Biochemist: A phenylalanine on a helix sits in the middle of this site on Treponema UPF0178 protein TDE_2151.

The target is: MKIWVDADSCPVRIRQITAKAGERLKLPVIFAANREIPVPKGASMVVTENTEQAADLYITENSVEGDLAITRDIPLAKLLVDKGLYVINDRGTIFTRDNINTYLSARNFMYELQANGLAPEKTNSFGKKEIQKFSNLLDSLLAKALKQRHLDSRF

The starting minibinder is: MPEHVRRLVERARADPPSVFIEEDLQAYRVLRADPNAATEEELREFIRVILAAHYPVFREVLNSQ

Co-folded model of the target and the binder:
């Protein structure tokens, strides 16, 4: 099991929490971005081609079912959910097969509004509450994913 | 406000967020496709109703940008 981080938009505090969880659980943590970024001790950095979607493509091609990914890119989240990854964003929202199409439809609608000058302004800051929600979700999902791997390995 | 737009707004207000977001988005596209169906003010009101009715989803979408 590997943890993939779409690092182009991932807050520093979320990167730190993720790397610490991976170190504690002995899971590889891989940060992918189209430029080099500082990565926490014990994590790996993959610098992709300098194109807007190169990190997304790298994660999609190199991840496998049962891995965990952290991204706020909804189209990428759709691809990874369909591939069988656990997918969460940097604010503690889980993307599932049951909900990802709703988020994709809402995202596409927001782009239609923006193209027509009708989109609302951003409303939420990122703070302690969101960080705690993310940390709690990450811990619970990693525990669930590791338990599921133990069950599958008994074939 | 045209009767069909009024019905769409009332339905969007009555339903909590979840399984009905696609119906609200489709209703918007129908209104958008017909330049005589709604004024710009009526379209903006309908958009406000959709965004409020499905706020948890749209909050995450806005934060993804």
């Amino acid at each position: 099991m590997k943890i993939w981080v779409d690092a182009d938009s991932c807050p520093v505090r979320i990167r730190q929490i993720t790397a610490k969880a991976g170190e504690r659980l002995k899971l590889p943590v891989i940060f992918a971005a189209n430029r080099e970024i500082p990565v926490p001790k014990g994590a790996s950095m993959v610098v992709t081609e300098n194109t807007e979607q190169a990190a997304d493509l790298y994660i999609t091609e190199n991840s496998v079912e049962g891995d965990l990914a952290i991204t706020r890119d909804i189209p990428l989240a759709k691809l990874l959910v369909d591939k069988g990854l656990y997918v969460i964003n940097d604010r503690g929202t889980i993307f599932t097969r049951d909900n990802i199409n709703t988020y994709l439809s809402a995202r596409n609608f927001m782009y239609e509004l923006q193209a027509n000058g009708l989109a609302p302004e951003k409303t939420n800051s990122f703070g302690k509450k969101e960080i705690q929600k993310f940390s709690n979700l990450l811990d619970s999902l990693l525990a669930k994913a590791l338990k599921q791997r133990h069950l599958d390995s008994r074939f | 406000m045209p009767e069909h737009v009024r019905r769409l707004v009332e339905r969007a207000r009555a339903d909590p967020p979840s399984v009905f977001i696609e119906e609200d988005l489709q209703a918007y596209r129908v209104l958008r496709a017909d330049p005589n169906a709604a004024t710009e003010e009526e379209l903006r009101e309908f958009i406000r109703v959709i965004l409020a009715a499905h706020y948890p989803v749209f909050r995450e979408v806005l934060n993804s940008q």

Structural biologist: That is Phe109. Residues numbered up to 65 here are the binder's, and higher ones are the target's. Every structure and outcome is a computed prediction, with no experiment behind it.

Biochemist: What does Tyr28Gln+Gln65Phe do?

Structural biologist: Tyr28, on helix 2, lies against Phe109 and Leu113, while the terminal Gln65 hydrogen-bonds through its backbone to Lys122. The pair is expected to hurt. Phe65 gains Arg107, Met110, Tyr111 and Gln114, but Gln28 finds no steady partner, and that loss probably outweighs the gain.

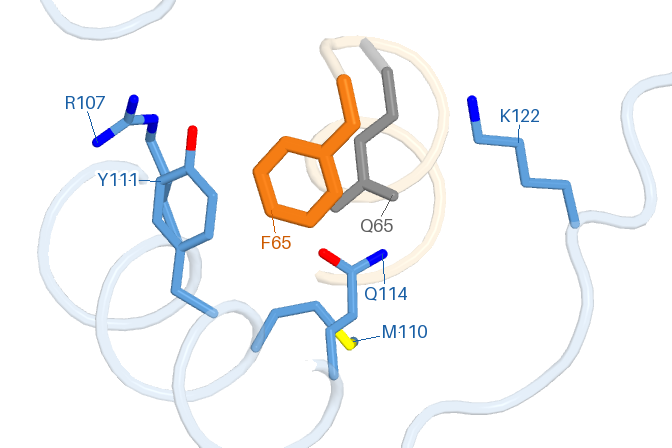
Gln65Phe beside Met110, Tyr111 and Gln114, with the old side chain gray, the new one orange and target residues blue. Only one of the repeated predictions is pictured each time, with dashes for its possible hydrogen bonds; the description keeps to bonds found in a majority of the models.

Biochemist: And Val57Trp+Arg59His?

Structural biologist: On helix 4, Val57 touches Thr102 and Tyr103, and Arg59 sits near the similarly charged Lys133. The modelled interaction gets far weaker. The binder cannot be placed reliably, so I can only suspect that tryptophan is too bulky.

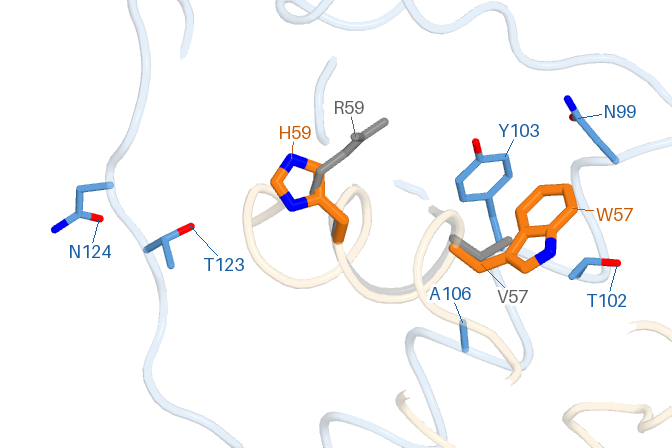
Val57Trp+Arg59His with Thr102, Tyr103 and Thr123.

Biochemist: What about Val61Leu+Ser64Leu?

Structural biologist: Further along that helix, Val61 meets Ala106, Arg107 and Met110, and Ser64 meets Arg72. Predicted stability hardly moves. Leu61 keeps only Ala106 while Leu64 adds Arg91, perhaps an even trade.

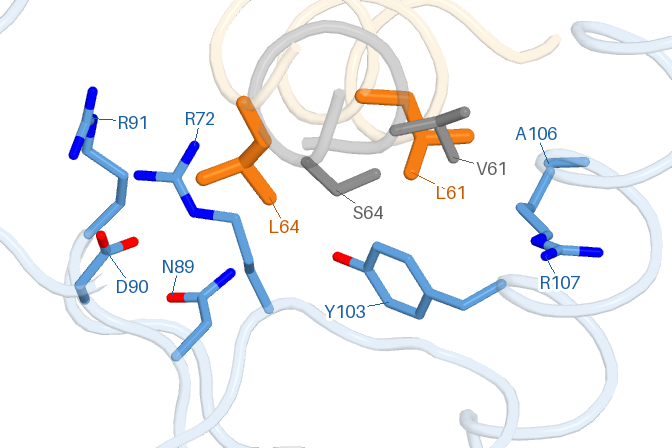
Val61Leu+Ser64Leu with Arg72, Arg91 and Ala106.

Biochemist: How does Tyr28Glu+Val57His fare?

Structural biologist: The old residues cover Phe109 and Leu113, and Thr102 and Tyr103, respectively. This candidate is predicted to destabilize the complex severely. No dependable arrangement emerges, though putting polar groups on both patches plausibly costs hydrophobic packing.

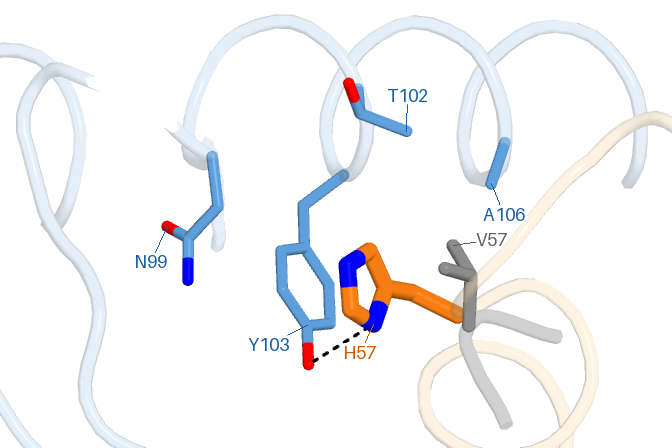
Val57His with Thr102 and Tyr103.

Biochemist: Arg29Asn+Glu60Gln removes two charges. What follows?

Structural biologist: Arg29 forms a salt bridge with Glu112, and Glu60 hydrogen-bonds to Asn89 and Thr93. The modelled interaction stays about the same. Asn29 loses the bridge, while Gln60 retains the Asn89 bond, suggesting neither charge is essential.

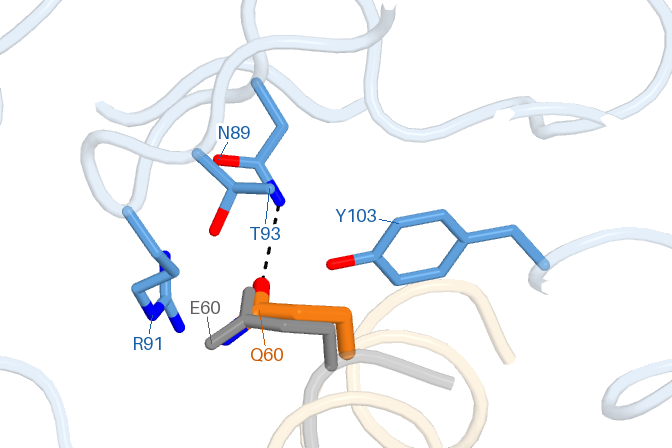
Glu60Gln with Asn89, Thr93 and Tyr103.

Biochemist: And Val61Ala+Asn63His?

Structural biologist: Val61 rests on Ala106, Arg107 and Met110, and Asn63 contacts Arg72 and Arg91. These swaps are expected to hurt. His63 adds a hydrogen bond to Asp90, but Ala61 reaches only Ala106 and may leave a gap.

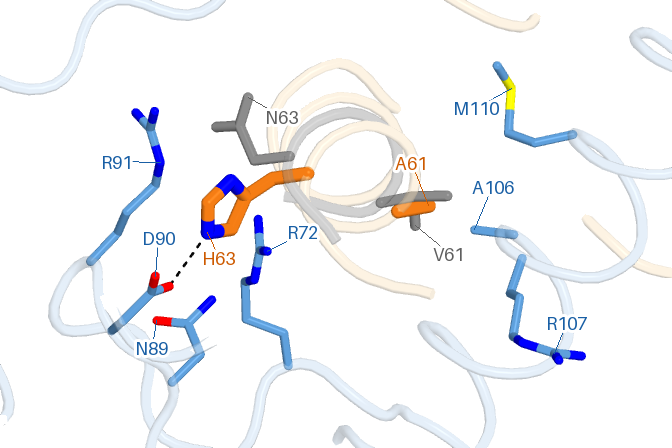
Val61Ala+Asn63His with Asp90, Ala106 and Met110.

Biochemist: What happens with Val61Met+Leu62Gln?

Structural biologist: Val61 shares Met110 with Leu62, which also touches Pro120. The modelled interaction weakens. Met61 adds Ile74 and Tyr103, while Gln62 gains a backbone bond to Thr123 but leaves Met110. Losing leucine's nonpolar surface could be the cost, as could methionine's flexibility.

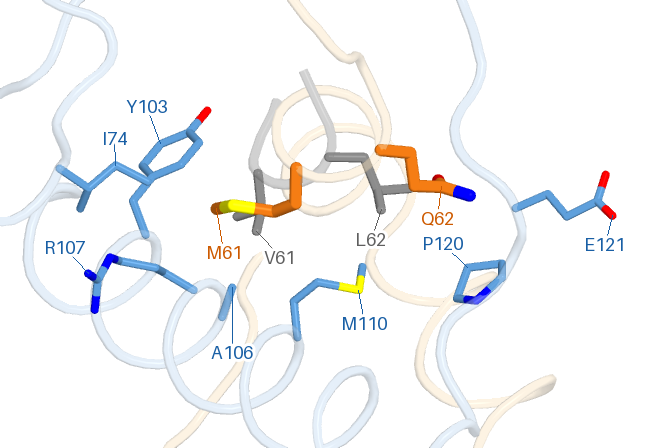
Val61Met+Leu62Gln with Ile74, Met110 and Pro120.

Biochemist: How about Arg29Lys+Ile50Val?

Structural biologist: Arg29 pairs with Glu112, and Ile50, on helix 3, leans on Phe109. No real change is predicted. Lys29 touches Glu112 without the salt bridge and Val50 still reaches Phe109, so both positions seem tolerant.

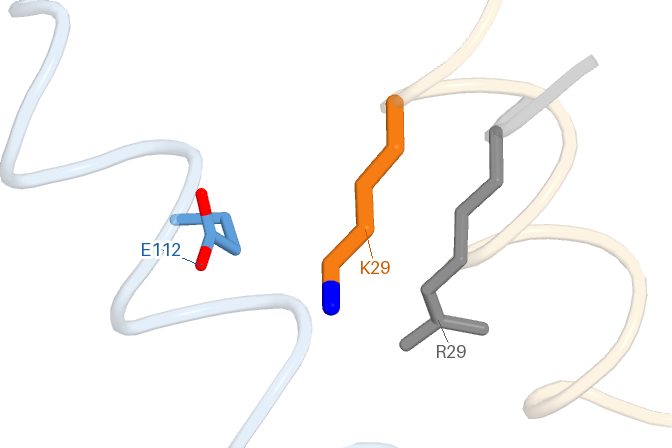
Arg29Lys with Glu112.

Biochemist: What of Tyr55Pro alone?

Structural biologist: Tyr55 has no lasting contact with the target. The swap is predicted to destabilize the complex. Proline makes no steady contact either, but it lacks a backbone amide hydrogen and may disturb helix 4.

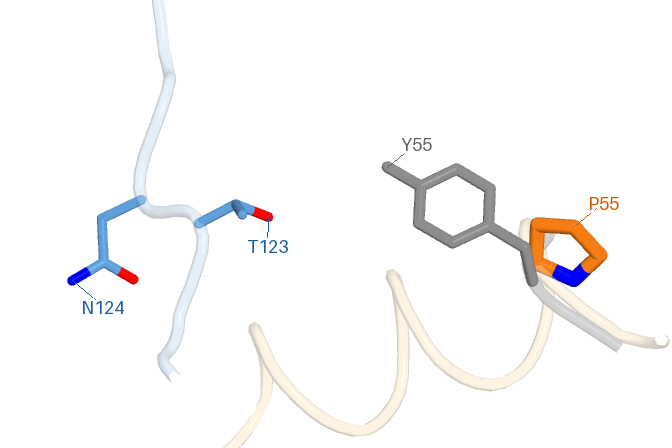
Tyr55Pro with Thr123 and Asn124.

Biochemist: And Glu22Ser+Tyr28Ile?

Structural biologist: Glu22, on helix 2, hydrogen-bonds to Ser105, and Tyr28 spans Phe109 and Leu113. This is expected to hurt badly. Ser22 loses its partner and Ile28 retains only Phe109, so both may be too short.

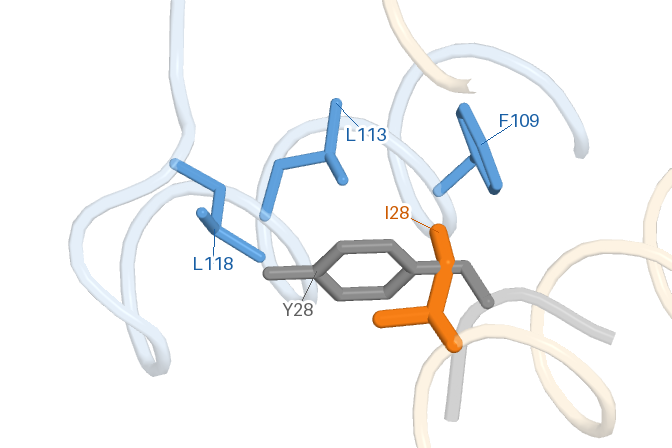
Tyr28Ile with Phe109, Leu113 and Leu118, the old binder superimposed on the new pose.

Biochemist: What does Tyr55Ala+Val61Ile give?

Structural biologist: Tyr55 has no steady partner, and Val61 sits against Ala106, Arg107 and Met110. The modelled interaction gets stronger, so this candidate replaces the start as the incumbent, the design that later swaps build on. Ile61 keeps those contacts and adds Ile74 and Tyr103, while Ala55 stays off the target. The extra carbon probably fills space, though Ala55 could contribute by favoring the helix.

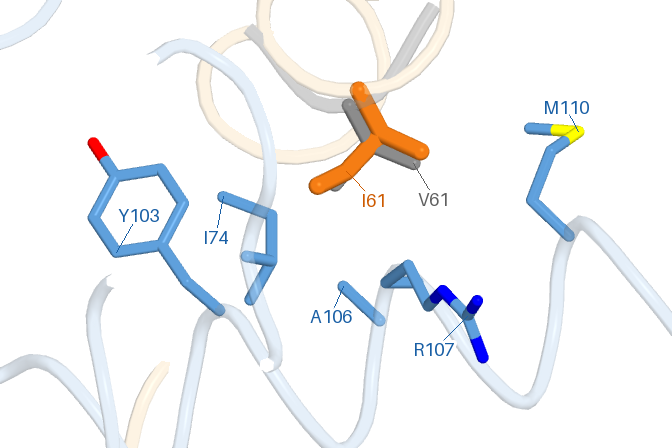
Val61Ile with Ile74, Tyr103 and Met110.

Biochemist: What about Arg29Phe+Arg32Gly?

Structural biologist: On helix 2, Arg29 bridges to Glu112 and Arg32 hydrogen-bonds to Asn116. A large destabilization is predicted. Phe29 still touches Glu112, Gly32 loses Asn116, and Ile21 and Glu22 shed contacts too. Since earlier candidates tolerated losing the bridge, I suspect glycine, which removes a bond and can loosen a helix.

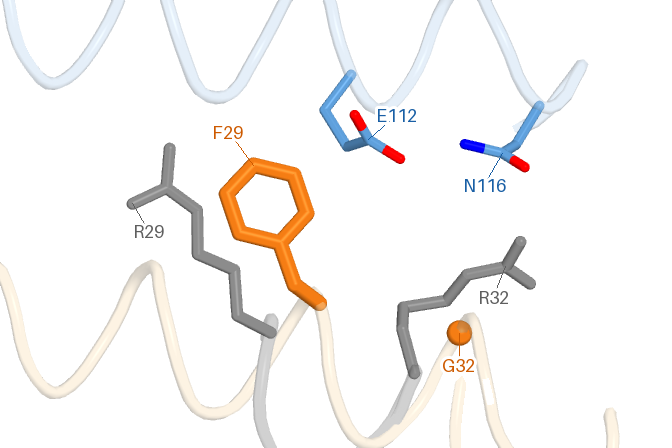
Arg29Phe+Arg32Gly with Glu112 and Asn116.

Biochemist: And Asp24His?

Structural biologist: Asp24, also on helix 2, lies against Phe109 in the incumbent. The swap is expected to help and is carried forward. His24 only grazes that ring, so the gain may come from removing a negative charge beside a nonpolar surface.

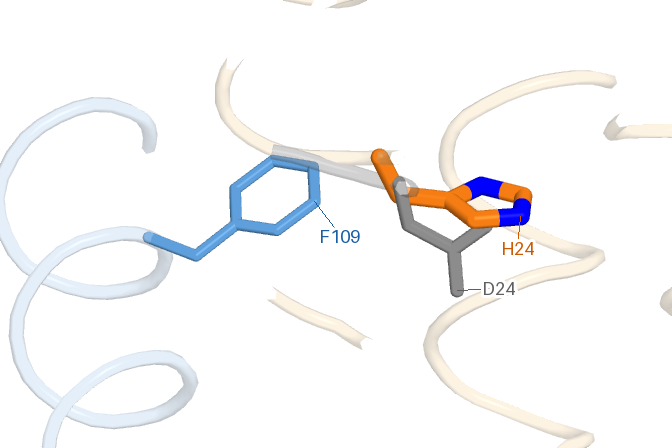
Asp24His with Phe109.

Biochemist: How does Ile50Ala+Ser64Gln compare?

Structural biologist: Ile50 touches Phe109, and Ser64 touches Arg72. The pair is predicted to stabilize the complex and joins the incumbent. Ala50 still meets Phe109, Gln64 just brushes Arg72 and Asn89, and Tyr28 gains Glu112. These contacts don't clearly explain the improvement.

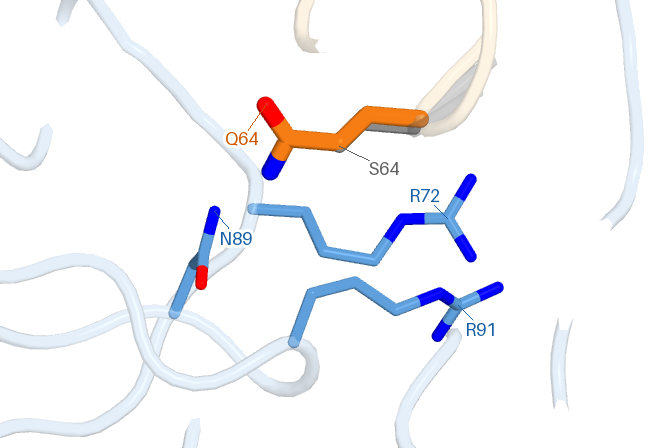
Ser64Gln with Arg72, Asn89 and Arg91.

Biochemist: What comes of Tyr28Arg+Ala50Met?

Structural biologist: Tyr28 now contacts Phe109, Glu112, Leu113 and Leu118 and hydrogen-bonds to Asn116, while Ala50 touches Phe109. The modelled interaction becomes much weaker. Met50 keeps Phe109, but Arg28 merely skims Asn116 and Leu118. Losing the ring is the likelier cause, although methionine might also crowd the site.

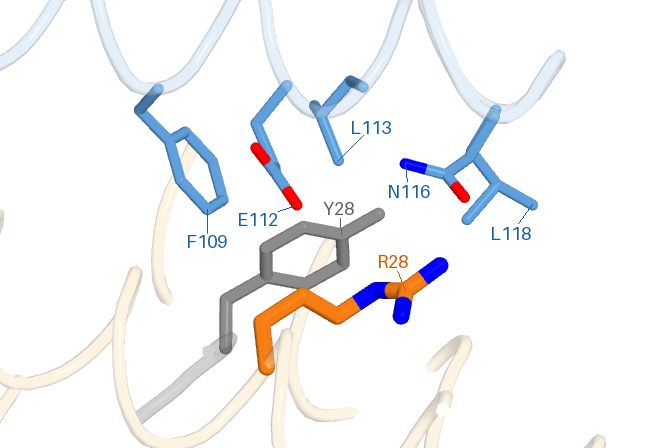
Tyr28Arg with Phe109, Leu113, Asn116 and Leu118.

Biochemist: And Asn63Leu?

Structural biologist: In the incumbent, Asn63 hydrogen-bonds to the backbone of Ser125. Leucine is expected to hurt. It makes only glancing contact with Arg91 and the loop from Thr123 to Ser125, presumably because its side chain cannot form that bond.

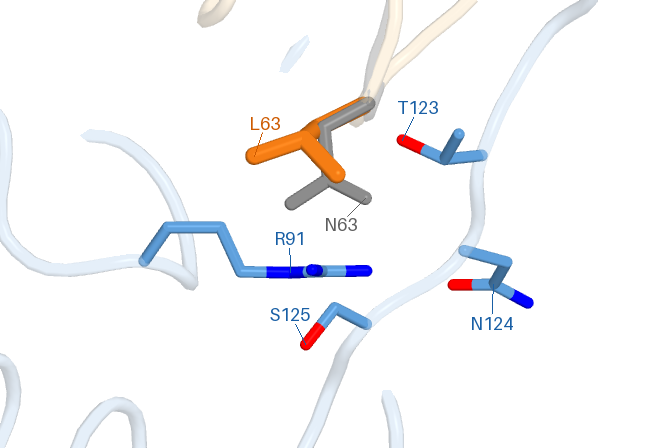
Asn63Leu with Arg91, Thr123, Asn124 and Ser125.

Biochemist: What about Gln65Tyr?

Structural biologist: Gln65 now hydrogen-bonds to Gln114. Predicted stability is essentially unchanged, and the incumbent stays. Tyr65 instead rests on Arg72 and bonds to it through the backbone, suggesting a flexible end that trades partners.

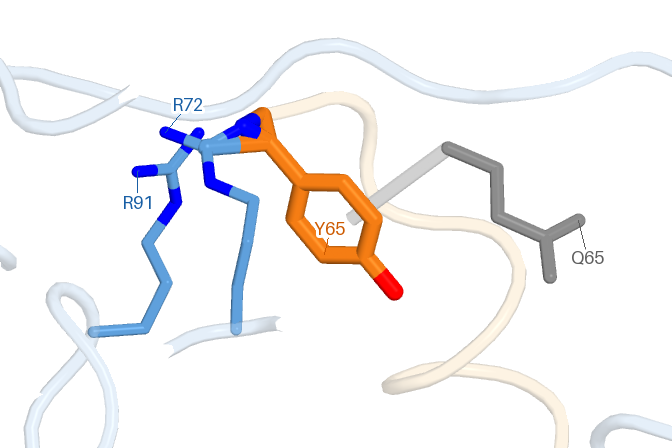
Gln65Tyr with Arg72 and Arg91, the old binder superimposed on the new pose.

Biochemist: Which candidate ranks highest overall?

Structural biologist: The one carrying Asp24His+Ile50Ala+Tyr55Ala+Val61Ile+Ser64Gln, whose modelled interaction is far stronger than the start's.

Its sequence is: MPEHVRRLVERARADPPSVFIEEHLQAYRVLRADPNAATEEELREFIRVALAAHAPVFREILNQQ

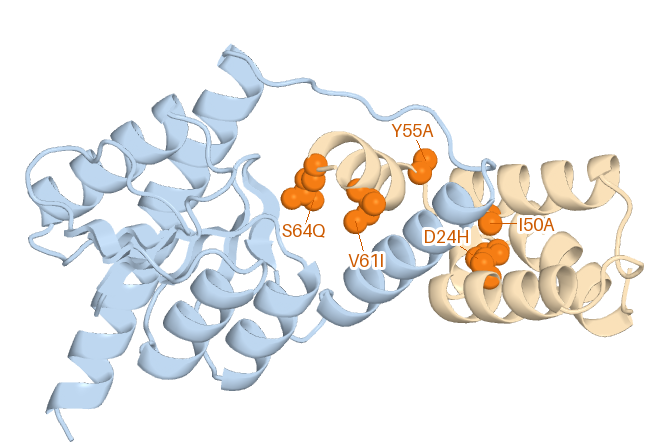
The final complex, with the target pale blue, the binder pale orange and side chains that differ from the start as orange spheres.

Biochemist: So what does this target want from a binder?

Structural biologist: The predictions favor nonpolar cover along the target helix bearing Phe109. That means aromatic Tyr28 over Phe109 and Leu113, compact Val57 against Thr102 and Tyr103, Ile61 reaching Ile74, and Leu62 on Met110 and Pro120. These preferences come from paired swaps, so individual credit is uncertain. Ile21, Leu25, Ile47, Leu51 and Phe58 complete the surface but are never varied.

Around it, the predictions favor hydrogen-bonding side chains at 22, 32, 60 and 63, and histidine over aspartate at 24. Alanine suffices at 50, and positions 29, 64 and 65 appear more forgiving. They argue against replacing the ring at 28, bulky or polar residues at 57, leucine at 63, and helix breakers such as glycine at 32 or proline at 55.